Side-chain recognition between a nanobody and a bacterial thioesterase

The target is a bacterial thioesterase: MARIKIELPQEFDFSTEIPLRISDINYGGHLGHDSVVSLTHEARVRFLREYGYSELNIEGSALIVSDLVVVYRSEAFYGETVKIDIAVCDFNKYGCDLVYRITDKETQREIARVKTGIVFFDYATKKVVNVPEKFKSLFASKDEYKITIV

The starting nanobody, numbered sequentially along its chain, is: EVQLVESGGGLVQPGGSLRLSCAASGRTSGLSIMAWFRQAPGQEREFVAGILLLADIPLYADSVRGRFTNSRDNSKNTLYLQMNSLRAEDTAVYYCAAMGAGGKGEFEEAEDYDYWGQGTLVTVSS

All structures and binding effects described here are computed, not measured.

The first variant combines A101L and E106D in the binder's CDR3 loop, where A101 only grazes target D67 and V69 and E106 rests against target N92. Introducing the pair raises the predicted affinity, and both changes are carried forward. L101 settles against D67 and V69, and its backbone hydrogen-bonds to target K115, while D106 stays on N92. Binder S32 gains a hydrogen bond to D67, and binder K104 loses a salt bridge to target D90. Leucine plausibly fills space that alanine leaves empty, although neither change is tested alone.

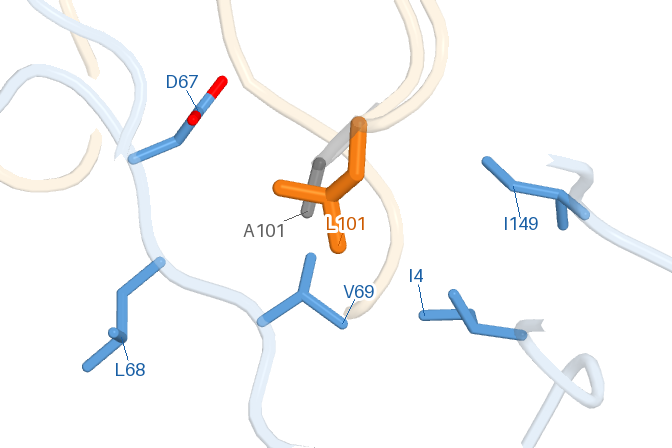
A101L near target I4, D67, V69 and I149, with the old side chain gray, the new one orange and target residues blue. The close-ups each come from a single predicted structure, whose polar contacts are dashed; the discussion ignores those that don't recur across predictions.

F107V alters a CDR3 phenylalanine that lies against target Y94 and V128. In the modelled complex, this is a strongly affinity-reducing change. The variant cannot be placed on the target with confidence, so its contacts are unknown. Valine is probably too short to span the surface that the ring covers.

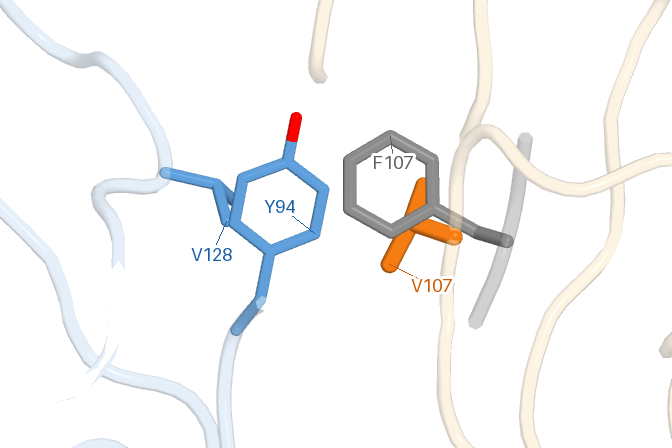
F107V with target Y94 and V128.

F107W puts a larger ring in the same place beside target Y94 and V128. By the calculation, it appears to compromise binding. Tryptophan keeps both partners and also reaches target V119. Touching more of the target is evidently not enough, and the bulkier ring may fit less comfortably.

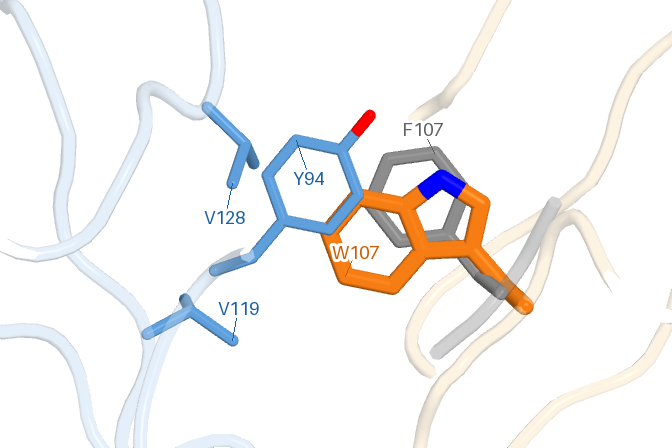
F107W with target Y94, V119 and V128.

F107L exchanges the ring on target Y94 and V128 for a branched aliphatic group. Following this change, the binder is expected to bind far less tightly. Leucine holds V128 but loses Y94, which suggests that the site needs the reach and flat face of an aromatic ring as well as hydrophobicity.

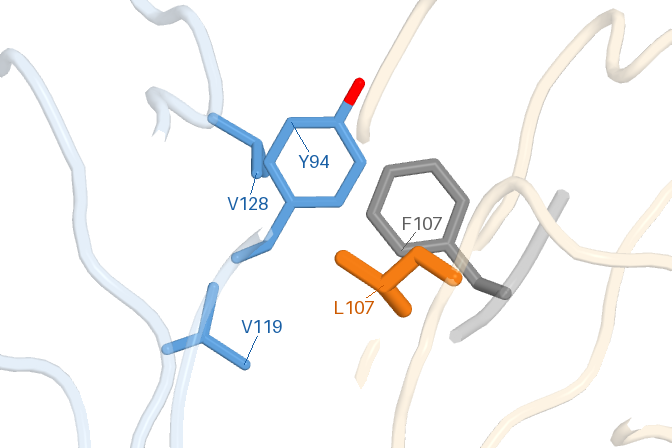
F107L with target Y94, V119 and V128.

The next variant pairs S29F in CDR1 with L52F in CDR2. Binder S29 contacts target M1, and binder L52 sits against target S66 and V119. The predicted effect is to weaken binding. F29 leaves M1 and only brushes target A2, while F52 keeps the partners of the leucine. Either the lost contact or crowding at position 52 could be responsible.

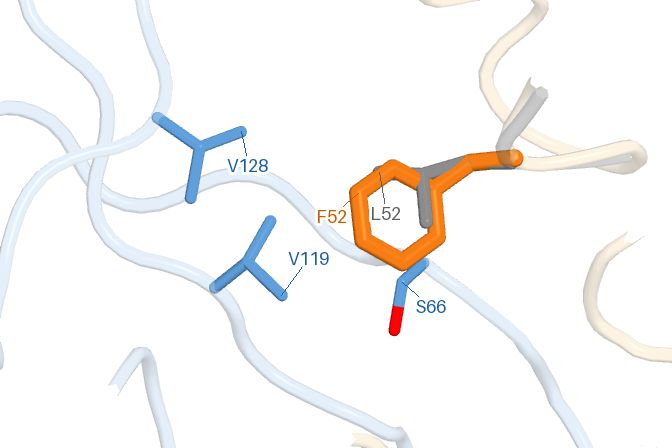
L52F with target S66, V119 and V128.

K104S and F107L come together in CDR3, where the K104 backbone hydrogen-bonds to target N92 and F107 covers target Y94 and V128. Next to the best design so far, this variant is predicted to bind much worse. Serine preserves the backbone bond, and leucine this time touches Y94 but misses V128. Since F107L is very costly by itself, the result says little about serine. In both of its models, leucine reaches just one side of the patch that phenylalanine bridges.

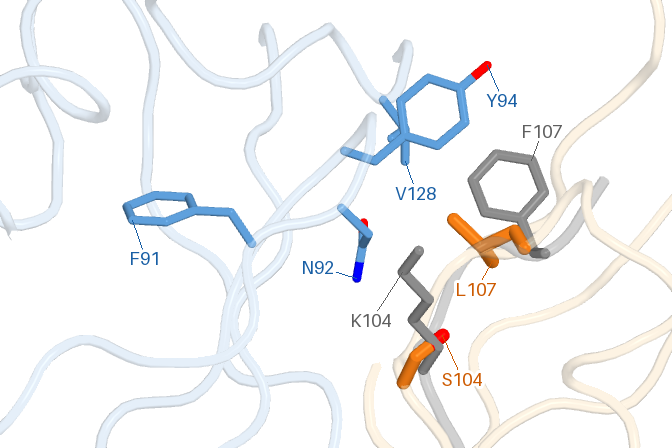
F107L and K104S with target F91, N92, Y94 and V128.

E108D shortens a CDR3 acid that forms a salt bridge with target K93 and both leans on and hydrogen-bonds to target Y94. Introducing it raises the computed affinity, and the change is kept. Aspartate retains all these interactions, while binder D106 and E109 now contact K93, the latter through a salt bridge. The shorter side chain may draw this acidic stretch closer to the lysine, and it has less flexibility to give up on binding.

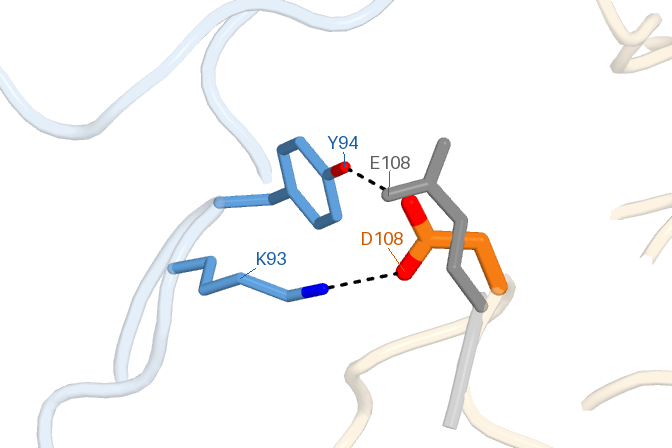
E108D with target K93 and Y94.

K104V replaces the CDR3 lysine whose backbone bonds to target N92. For the modelled complex, it is a sharply affinity-reducing change. That bond disappears, and valine only skims target S66, D67 and V119. Binder L101 gains target I149 but leaves D67 and V69, and binder S32 loses its hydrogen bond to D67. Valine branches close to the backbone and may reshape the loop, which would explain why the disturbance spreads.

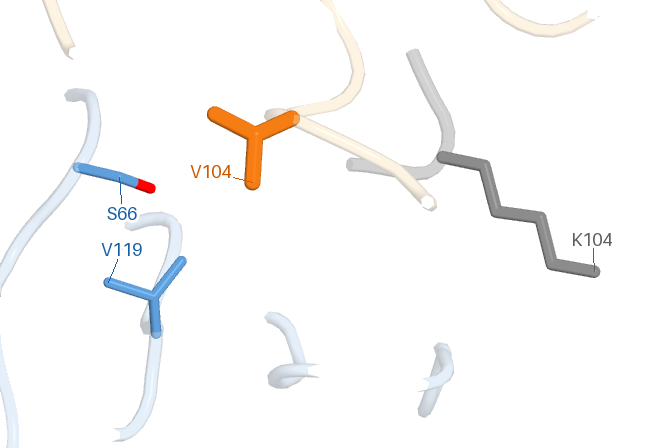
K104V with target S66 and V119, the old binder laid onto the new pose.

L54N puts a polar amide in place of a CDR2 leucine that lies along target S66 and D67. According to the prediction, it appears to compromise binding severely. Asparagine keeps only D67. Binder L52 also loses S66 and binder S32 parts from D67, although binder K104 gains a salt bridge with target D97. The nonpolar bulk of leucine probably helps seat both CDR1 and CDR2 on this target strand.

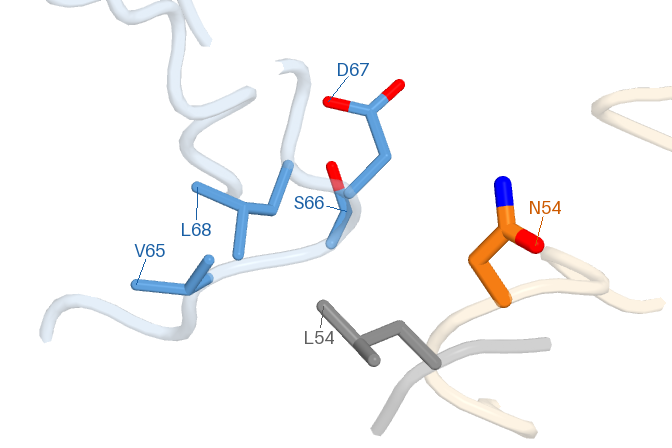
L54N with target V65, S66, D67 and L68.

G102W and F107Q are combined in CDR3, where G102 lightly touches target I147 and I149 and F107 rests on target Y94 and V128. Following these changes, the binder is expected to hold the target far less tightly. No reliable arrangement of the complex emerges, so contacts cannot explain the loss. Removing the phenylalanine could be enough, given the earlier variants, and the effect of tryptophan remains unresolved.

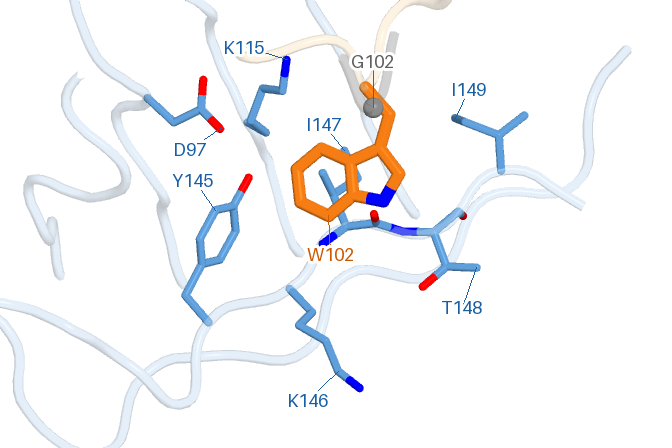
G102W near target K115, I147, T148 and I149, the variant laid onto the earlier design's pose.

S32G in CDR1 is paired with L54I in CDR2. Binder S32 touches and hydrogen-bonds to target D67, and binder L54 contacts target S66 and D67. What the pair does to predicted binding is weaken it greatly. Glycine makes no lasting contact, whereas isoleucine keeps both partners. Binder L52 loses S66, and binder L101 loses target V69 and its bond to target K115, while binder K104 regains its salt bridge with target D90. The missing serine hydroxyl is a likely cause, but the different branching of isoleucine may contribute.

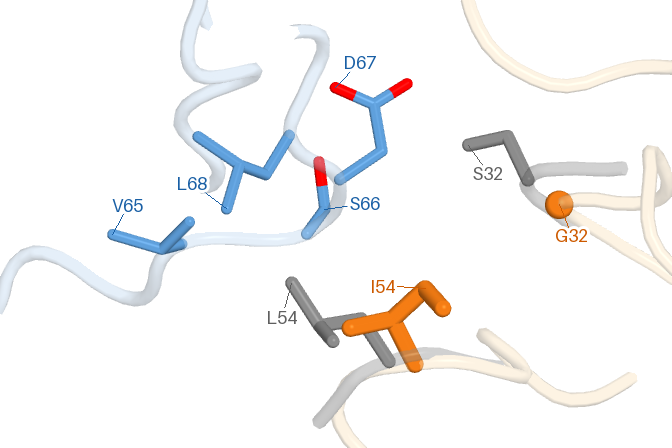
L54I and S32G with target V65, S66, D67 and L68.

L101F enlarges the CDR3 leucine that now nestles among target I4, D67 and V69, with its backbone bonded to target K115. Next to the best design so far, the variant binds worse in the model. Phenylalanine keeps D67, V69 and the backbone bond but loses I4, and binder E109 no longer lies against target K93. A rigid, flat ring seems to match this spot less well than a branched chain.

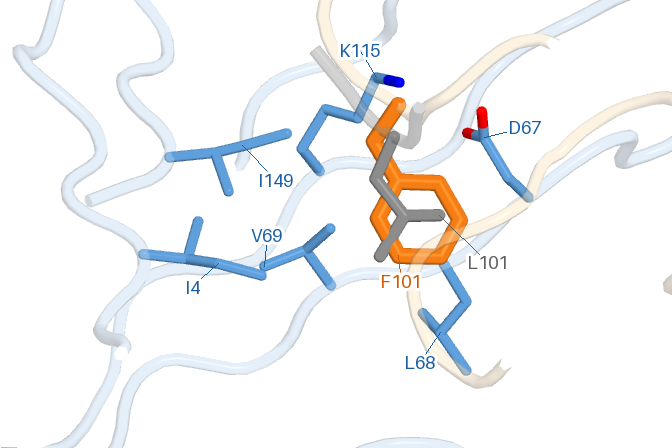
L101F with target I4, D67, V69 and K115.

G102T adds a small side chain to the CDR3 glycine that just reaches target I147 and I149. Introducing it raises the predicted affinity, and it joins the best design so far. Threonine fits against target I4, I147 and T148. It probably fills a small gap beside these strand residues, and it may also restrain a loop that glycine leaves flexible.

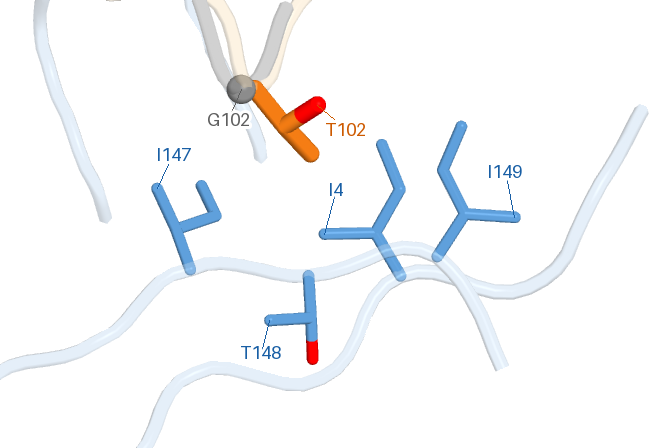
G102T with target I4, I147, T148 and I149.

T102R puts a long, positively charged side chain where that threonine meets target I4, I147 and T148. In the computed complex, this change reduces affinity by a large margin. Arginine makes only glancing contact with target K115 and I147. Binder L101 loses I4 and its backbone bond to K115, and binder K104 loses its bond to target N92 while coming against target D90. Excess length and a like charge near K115 plausibly displace the loop.

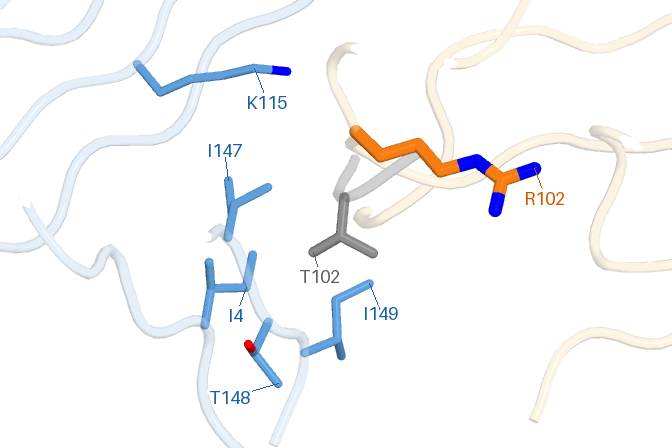
T102R with target I4, K115, I147 and T148.

T102I keeps the branching of the threonine on target I4, I147 and T148 but makes it larger and wholly nonpolar. By the calculation, it appears to impair binding. Isoleucine retains I147 and T148 and trades I4 for target I149. Among the single changes here, only threonine engages I4, so its compact shape or its hydroxyl may set the fit.

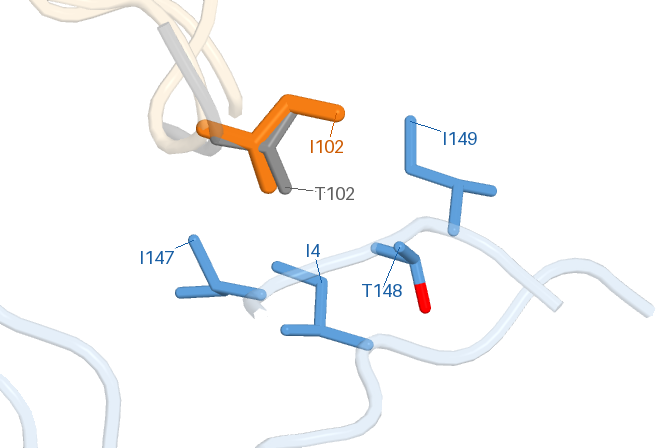
T102I with target I4, I147, T148 and I149.

D106Y replaces a CDR3 aspartate that sits against target N92 and hydrogen-bonds to the backbone of target K93. Following this change, the binder is expected to bind less tightly. Tyrosine touches both residues but loses the hydrogen bond. A short carboxylate is well suited to accepting a bond from a backbone amide, and the surface of the ring apparently does not make up for it.

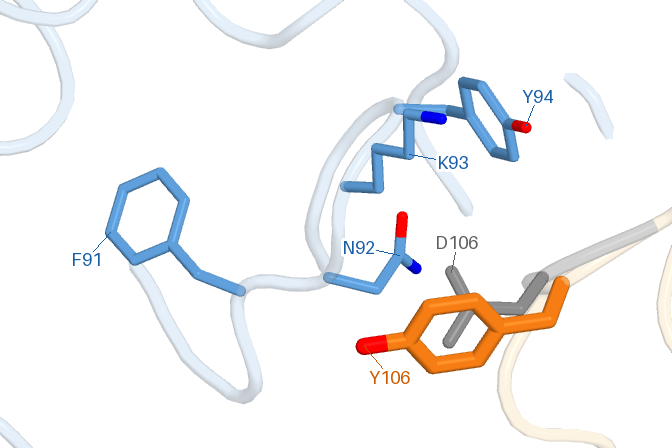
D106Y with target F91, N92, K93 and Y94.

The best design overall carries A101L, G102T, E106D and E108D. It is predicted to bind far better than the starting nanobody, with a confidently modelled interface, and its sequence is: EVQLVESGGGLVQPGGSLRLSCAASGRTSGLSIMAWFRQAPGQEREFVAGILLLADIPLYADSVRGRFTNSRDNSKNTLYLQMNSLRAEDTAVYYCAAMGLTGKGDFDEAEDYDYWGQGTLVTVSS

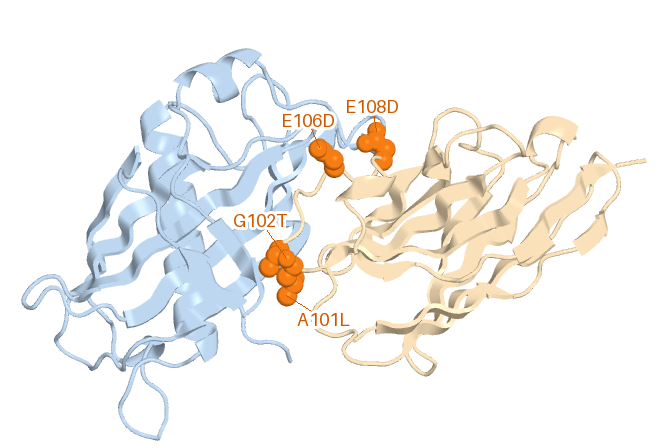
The whole final complex, with the target pale blue, the binder pale orange and the side chains that differ from the start as orange spheres.

Against this target, the predictions favor a CDR3 whose side chains closely match the space available. Binder position 107 prefers phenylalanine, bridging target Y94 and V128, over every replacement tried. Position 101 does best with leucine against target I4, D67 and V69, and position 102 with threonine against target I4, I147 and T148. At the target loop from N92 to Y94, short acids are favored, with binder D106 bonding to the K93 backbone and binder D108 to Y94. Backbone hydrogen bonds from binder L101 to target K115 and from binder K104 to target N92 appear worth preserving.

Outside CDR3, the predictions favor keeping binder S32 bonded to target D67 and the leucines at binder positions 52 and 54 against target S66, although only position 54 is tested alone. Binder I57 on target I64 and F121, binder L59 on target V128, and binder D62 and R65 beside target K127 complete the interface but are never varied.

The changes to avoid, by these predictions, are losing or enlarging the ring at binder position 107, adding bulk beyond leucine at 101 or threonine at 102, and placing asparagine at 54, valine at 104 or tyrosine at 106. An added contact or salt bridge is a poor guide by itself, since several variants gain one and still fare worse. The favored changes improve the local fit while leaving the neighboring packing and hydrogen bonds in place.